# Mutating a minibinder against a PPOX class F420-dependent oxidoreductase

The binder covers a surface of this Chloroflexota oxidoreductase that has two parts: a largely hydrophobic helical stretch and a neighbouring patch of strands and loops. The 73-residue minibinder meets it with its first and third helices, a loop and its C-terminal tail. All structures and outcomes here are computed, and none comes from an experiment.

Target sequence: MTAFPHLQGQQYMSLTTFRKNGQPVPTPVWFAQVGDKLYVYTSNLSGKAKRLSHTTRVTVAPCTASGKVIGDVQEAEARIMRPDEEHTALTAINRKYGMVKRAIDLLNRVTRLLRRDTSGSKAIYLEIVAA

Starting binder sequence: MSKYEIYLIIRAFARRVIEEDEENGIYSRRARRTAERLDRLLDEALANPDHLEDYADEVADIYDELMENVGFF

Backbone model:
């Protein structure tokens, strides 16, 4: 039995992160499941990344692309992966989403060239485990 | 790669999001609006090729917003 049985076969999950005052912020995300772990691709500048600097608590649920929850909500913990850990997450997400993910990686790289300041967006990965 | 070429690629991506949503209704209202904003901004930028640099920060900001709203970021 897997740690996240309601996410099997799902394209999107609703990942809820929390503001400092406890307010939930749900967003639909791509994810990949490997064993008992989930991996999420995001930006270091995203609201998700900012909120995770204050707490590791999250919830996950299967959802549509628009974010409509279609199954059970489950408590979990998320952390931002170190760069030397990211290979597993990158591989799993690339395998699940294929060429679309590779095109997005290229788009993110070329879009970074638009900024005068090199402190723009960069890709980070989250590891999520059951609480 | 030139700013002109980058803008063409980003506009193509924004238009793909709009087309998929028109066909399948799969994106949030916010994601759809963000893609439309990006498409309009890039239409303006590409119509003013002598001023491409003036649009670069705003294009990058709206692109990042779009990526988060389509669930990829």
């Amino acid at each position: 039995m897997t740690a996240f049985p309601h996410l099997q076969g799902q394209q999107y999950m609703s990942l809820t992160t929390f503001r400092k005052n406890g307010q939930p912020v749900p967003t639909p995300v791509w994810f990949a499941q490997v064993g008992d772990k989930l991996y999420v691709y995001t930006s270091n500048l995203s609201g998700k990344a900012k909120r995770l600097s204050h707490t590791t608590r999250v919830t996950v649920a299967p959802c549509t692309a628009s974010g409509k929850v279609i199954g059970d909500v489950q408590e979990a913990e998320a952390r931002i992966m170190r760069p030397d850990e990211e290979h597993t997450a990158l591989t799993a997400i690339n395998r699940k989403y294929g060429m679309v993910k590779r095109a997005i990686d290229l788009l993110n790289r070329v879009t970074r060239l638009l900024r005068r300041d090199t402190s723009g967006s960069k890709a980070i990965y989250l590891e999520i485990v059951a609480a | 790669m030139s700013k002109y070429e980058i803008y063409l690629i980003i506009r193509a991506f924004a238009r793909r999001v709009i087309e998929e949503d028109e066909e399948n209704g799969i994106y949030s209202r916010r994601a759809r609006r963000t893609a439309e904003r990006l498409d309009r901004l890039l239409d303006e930028a590409l119509a003013n090729p002598d001023h491409l640099e003036d649009y670069a920060d705003e294009v990058a900001d709206i692109y990042d917003e779009l990526m988060e709203n389509v669930g990829f970021f």

Mutations are always in the binder. Each variant is compared with the parent sequence, the best design up to that point.

## V70P

V70P is predicted to be severely damaging. V70, in helix 3, only grazes target Y12, yet the variant has no reliable bound model. Proline lacks an amide hydrogen and restricts the backbone, so it probably distorts the helix end that positions the tail.

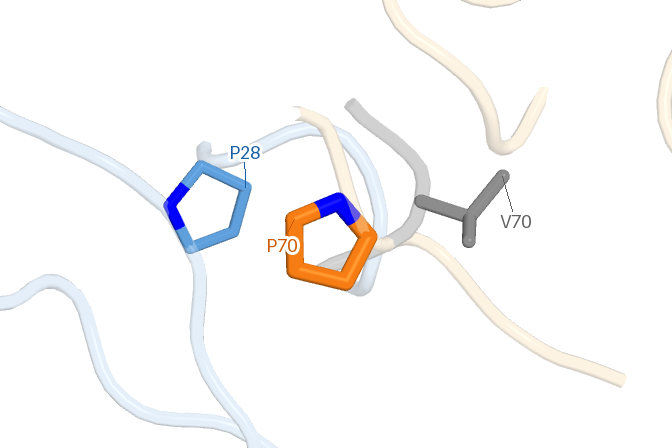
V70P near target P28, with the old side chain gray, the new one orange and target residues blue. Throughout, dashed lines are the polar contacts of just the one model drawn; the text follows the consensus of the predictions, so the two can differ.

## E68Q and F72E

With E68Q and F72E, the modelled interaction gets much weaker, and the binder cannot be placed with confidence. In the parent sequence, E68 forms a salt bridge with target K48, and F72 lies against target W30 and I104. The pair removes a complementary charge and puts a carboxylate at a hydrophobic site; either could be responsible.

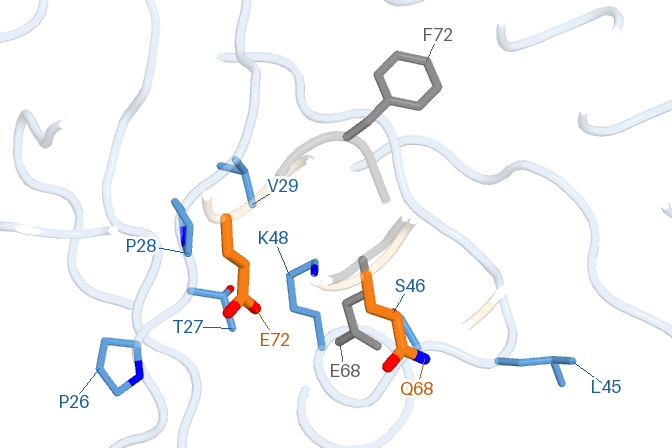
E68Q and F72E, laid onto the earlier design's pose, near target P28, V29, S46 and K48.

## F13I

F13I scores far below the parent sequence. The F13 ring in helix 1 rests on target I104 and L107, whereas the variant finds no dependable binding position. Isoleucine is also hydrophobic, but its shorter, branched shape probably cannot fill the same space.

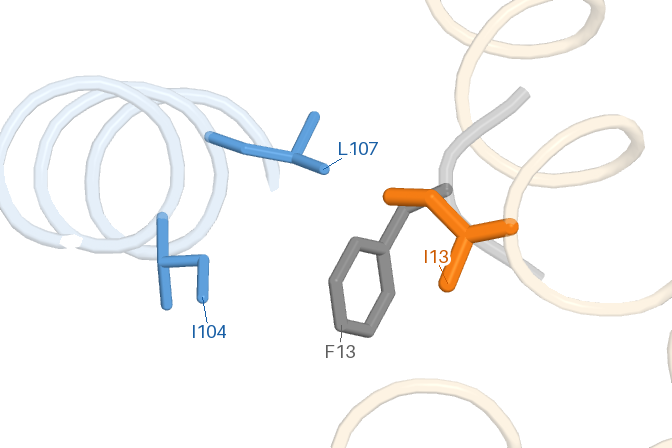
F13I beside target I104 and L107.

## F73Y

F73Y is predicted to be advantageous and is carried forward. The terminal ring still contacts target Y41, T42, S43 and N108, and its backbone still hydrogen-bonds to target K48. Tyrosine adds a hydrogen bond to target N108, suggesting that a hydroxyl suits this partly polar site.

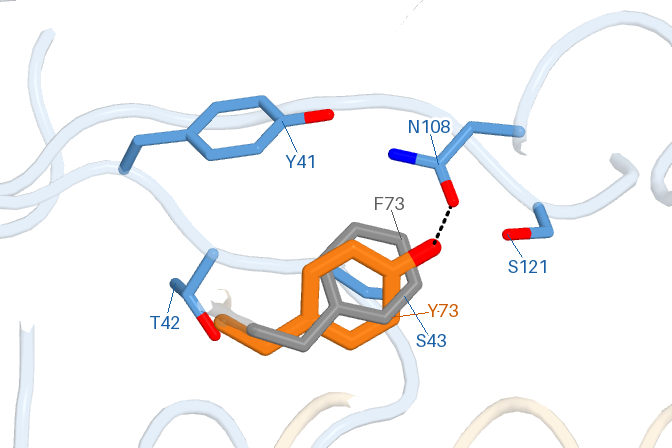
F73Y among target Y41, T42, S43 and N108.

## I10A and Y27A

The modelled interaction becomes far weaker with I10A and Y27A, leaving no trustworthy complex. I10 in helix 1 had rested against target T111, while loop residue Y27 had skimmed target S66. Both truncations remove substantial nonpolar surface, and their effects cannot be separated.

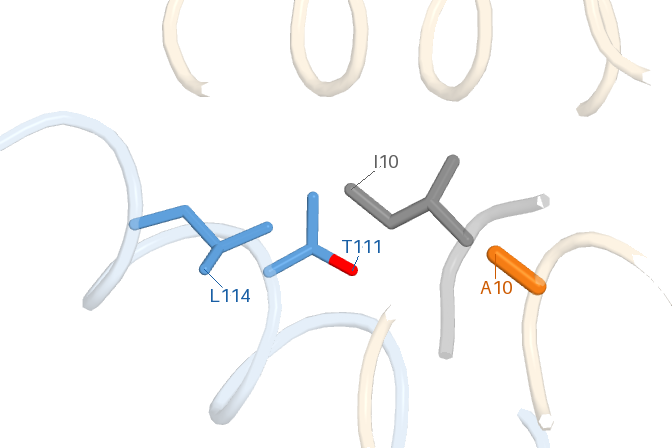
I10A near target T111 and L114.

## I9L and Y73F

Together, I9L and Y73F score far below the parent sequence. Position 9 brushes target L107 with either side chain. F73 keeps contact with target Y41 and S43 but loses the hydrogen bonds to target N108 and K48, and binder E68 loses one to the target G47 backbone. The reversion undoes a predicted gain, though I9L may contribute too.

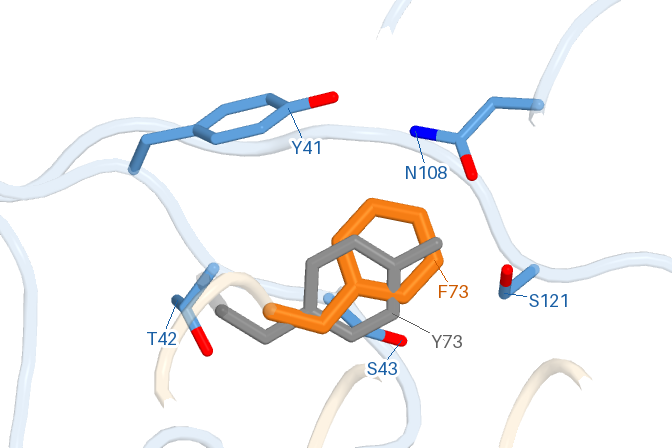
Y73F among target Y41, T42, S43 and N108.

## F72L

F72L is predicted to be strongly damaging. Leucine still reaches target W30 and I104, but neighbouring binder Y73 loses its hydrogen bond to target N108. The larger, flat ring may be needed to hold the tail in register.

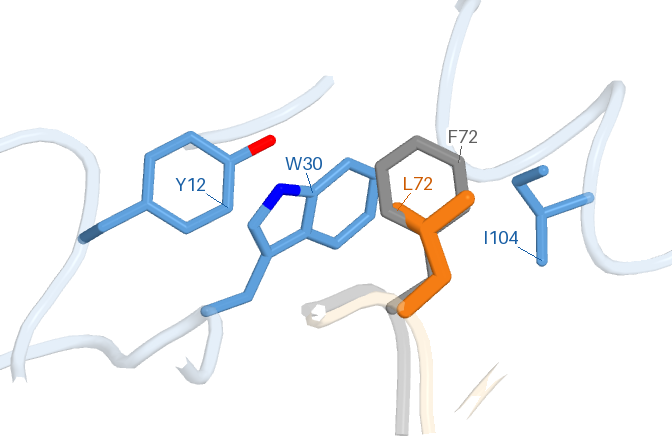
F72L near target Y12, W30 and I104.

## I26K

With I26K, the modelled interaction gets stronger, and this variant becomes the parent sequence. The loop keeps its backbone hydrogen bond with target S66 and gains contact with target A65. No salt bridge appears, so the benefit may come from lysine's long aliphatic stem lying along the surface.

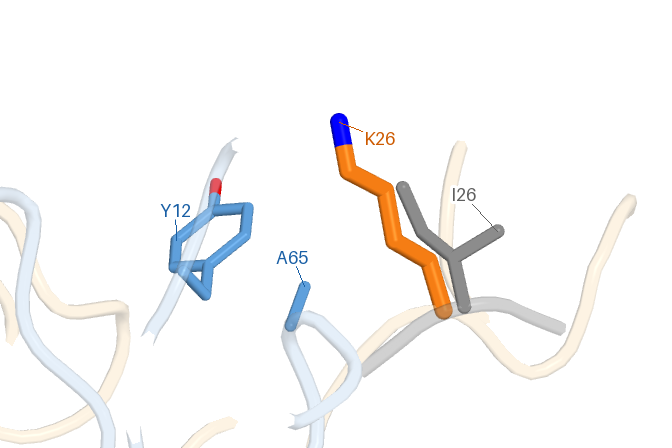
I26K near target Y12 and A65.

## E68R

E68R scores far below the parent sequence. Glutamate contacts target S46, hydrogen-bonds to the target G47 backbone and pairs with target K48; arginine makes no lasting contact. Binder Y73 also loses its backbone bond to that lysine. Placing two positive charges together probably unsettles the whole region.

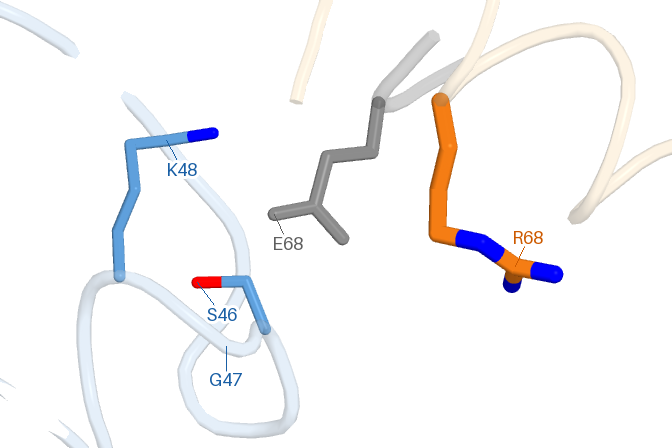
E68R beside target S46, G47 and K48.

## Y63L

Y63L greatly weakens the modelled interaction. From helix 3, tyrosine covers target L107, N108 and T111 and hydrogen-bonds to target N108. Leucine cannot make those bonds and only brushes the target helix. Binder I10 and M67 switch partners and binder M1 loses target V110, suggesting that Y63 helps align the helices.

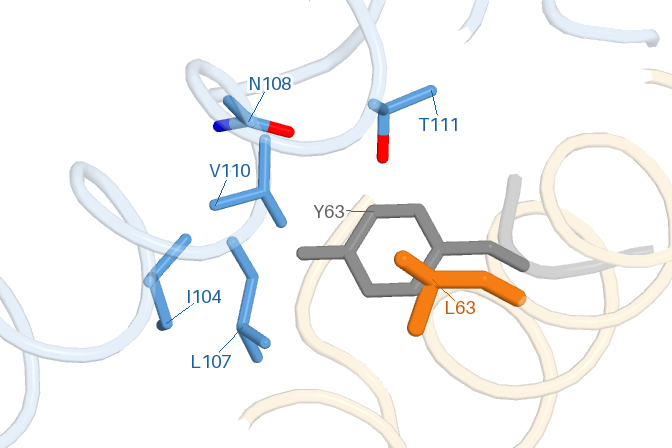
Y63L against target L107, N108, V110 and T111.

## A56F

A56F is predicted to be highly damaging. Both side chains contact target L114 from helix 3, so the ring gains no new partner, while binder E68 loses contact with target S46. Extra bulk may displace the helix, though the contacts do not fully explain so large a drop.

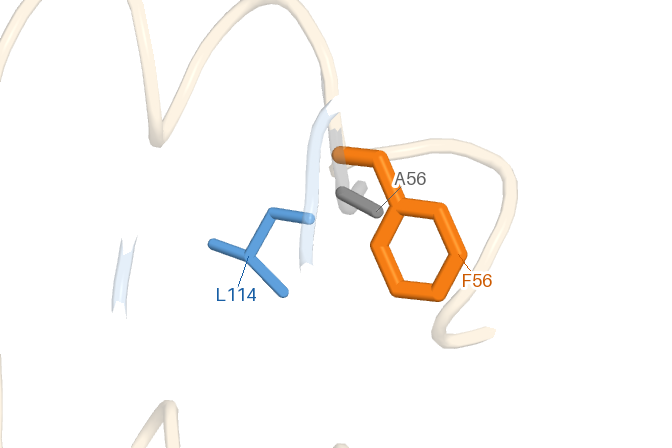
A56F beside target L114.

## K26I and E68K

The combination of K26I and E68K scores far below the parent sequence, with no credible bound arrangement. It reverts the lysine that reached target A65 and replaces the acidic partner of target K48 with a positive charge. Both probably cost something, as the single mutations at these positions suggest.

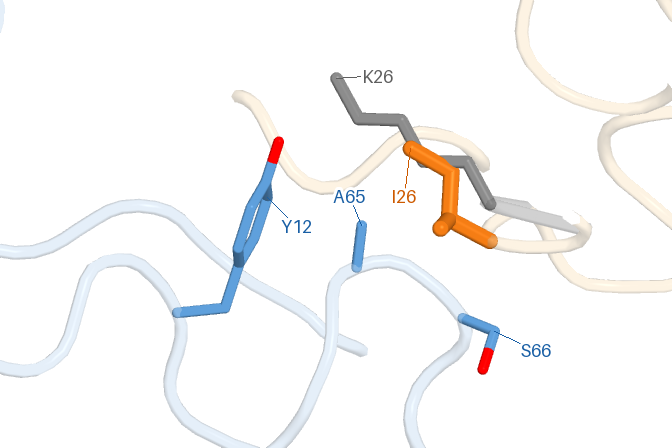
K26I, laid onto the earlier design's pose, near target Y12, A65 and S66.

## Y27T

The modelled interaction gets weaker with Y27T. In this parent sequence, Y27 lies against target A65, whereas threonine makes only glancing contact with target S66. The small side chain seems unable to replace the ring's broad surface.

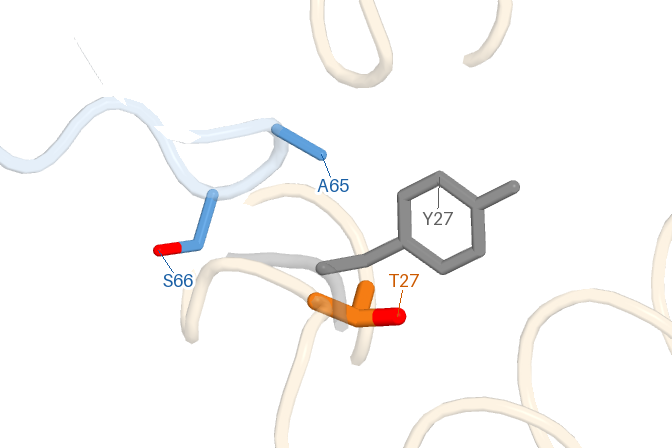
Y27T near target A65 and S66.

## A56W

A56W scores far below the parent sequence. Alanine fits against target L114, but with tryptophan no bound position is convincingly predicted. Together with A56F, this suggests too little room for an aromatic ring.

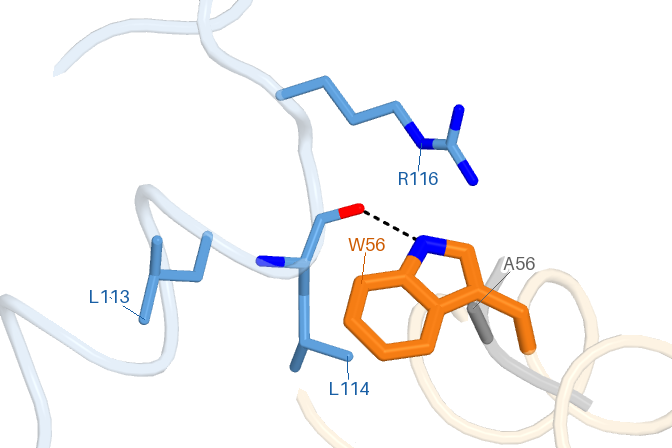
A56W near target L113, L114 and R116.

## I9M and D57E

I9M with D57E is predicted to be advantageous, and both mutations are kept. I9 only skimmed target L107, while M9 contacts target L106, L107 and V110. D57 grazed target L114, while E57 forms a salt bridge with target R115. Each longer side chain appears to close a gap, but neither is tested alone.

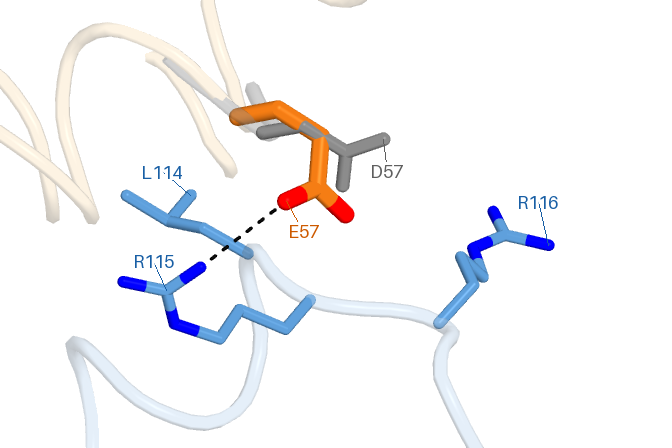
D57E near target L114, R115 and R116.

## Y73H

Y73H scores below the parent sequence. Histidine keeps contact with target Y41, and its backbone hydrogen-bonds to target T42 and K48, but the bond to target N108 disappears. The smaller ring is polar yet probably lacks tyrosine's reach.

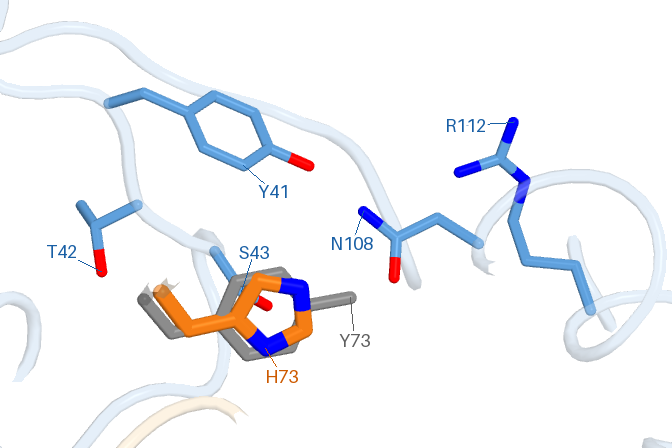
Y73H among target Y41, T42, S43 and N108.

## Y73N

Y73N also weakens the modelled interaction. Asparagine makes only faint contact with target Y41, T42, S43 and K48, and both of Y73's hydrogen bonds are lost. Polarity alone appears insufficient without a ring to fill the site.

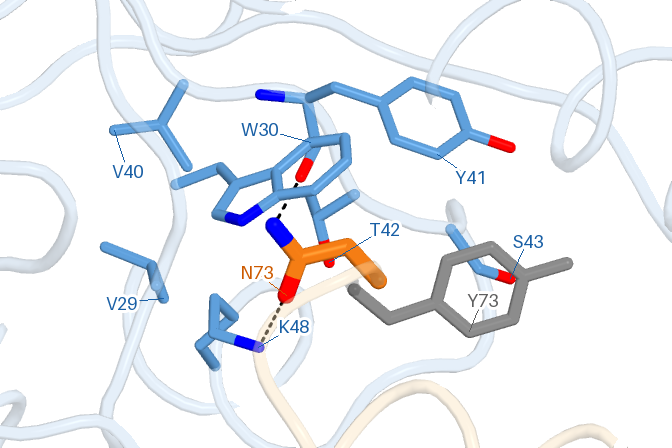
Y73N near target Y41, T42, S43 and K48.

## I10V and Y27P

Combining I10V and Y27P is predicted to be very damaging. V10 only brushes target T111 and L107, and P27 gives up target A65 for a light touch on target S66. Binder K3, M9 and K26 each lose a contact too. Helix 1 and the loop both seem to loosen, but neither mutation can be singled out.

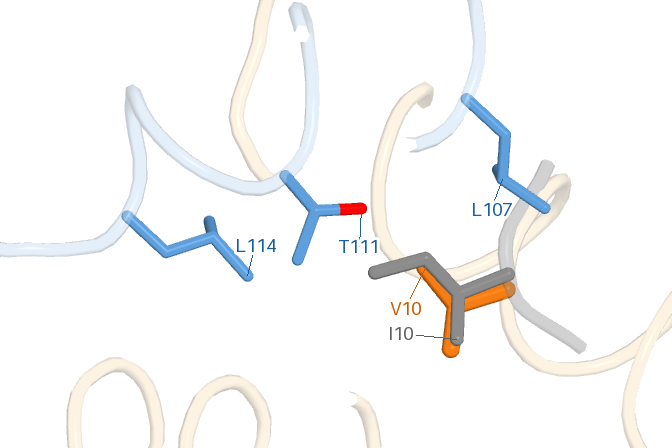
I10V near target L107, T111 and L114.

## G71S

With G71S, the modelled interaction gets far weaker. Glycine makes a backbone hydrogen bond with target W30; serine instead contacts target P28 and bonds to the target A65 backbone. Binder Y27 and S28 lose contacts, and the salt bridge from binder E68 to target K48 breaks. Even a small side chain appears to reroute the tail.

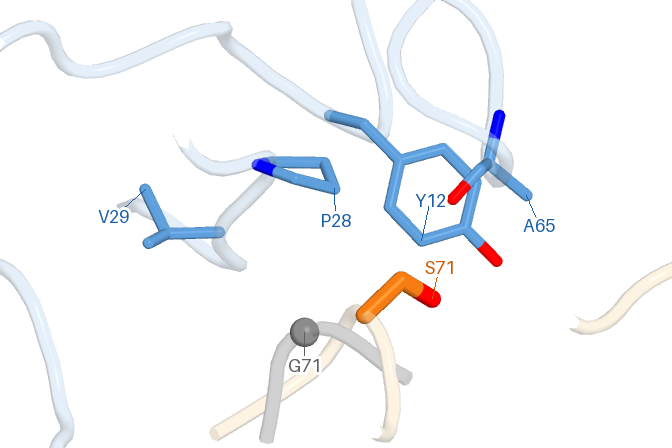
G71S near target Y12, P28, V29 and A65.

## The resulting design

The best design carries I9M, I26K, D57E and F73Y. It scores far above the starting binder, and its interface is predicted with confidence.

Final binder sequence: MSKYEIYLMIRAFARRVIEEDEENGKYSRRARRTAERLDRLLDEALANPDHLEDYAEEVADIYDELMENVGFY

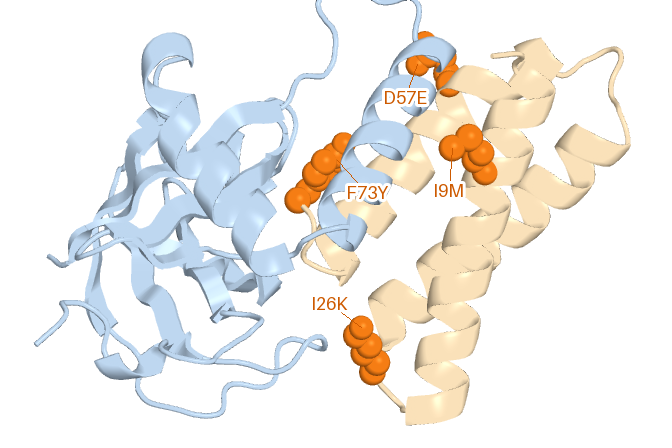
The final complex, with the target pale blue, the binder pale orange and side chains that differ from the start as orange spheres.

## What this target wants from a binder

Along the target helix from I104 to L114, the predictions favor closely fitted hydrophobic side chains: binder F13, a small residue at 56 and, on evidence from paired mutations, M9 and I10. Binder Y63 supplies both a ring and a hydrogen bond to target N108.

In the binder's tail, they favor glycine at 71 for the backbone bond to target W30, phenylalanine at 72, and tyrosine at 73 as a second partner for target N108. In the binder's loop, K26 and Y27 suit target A65. Acidic residues complement the target's basic ones, with binder E68 facing K48 and binder E57, D61 and D64 surrounding R115.

The predictions argue against positive charge at binder position 68, aromatic bulk at 56, proline at 70, serine at 71, and smaller replacements for the rings at 13, 27, 63, 72 and 73.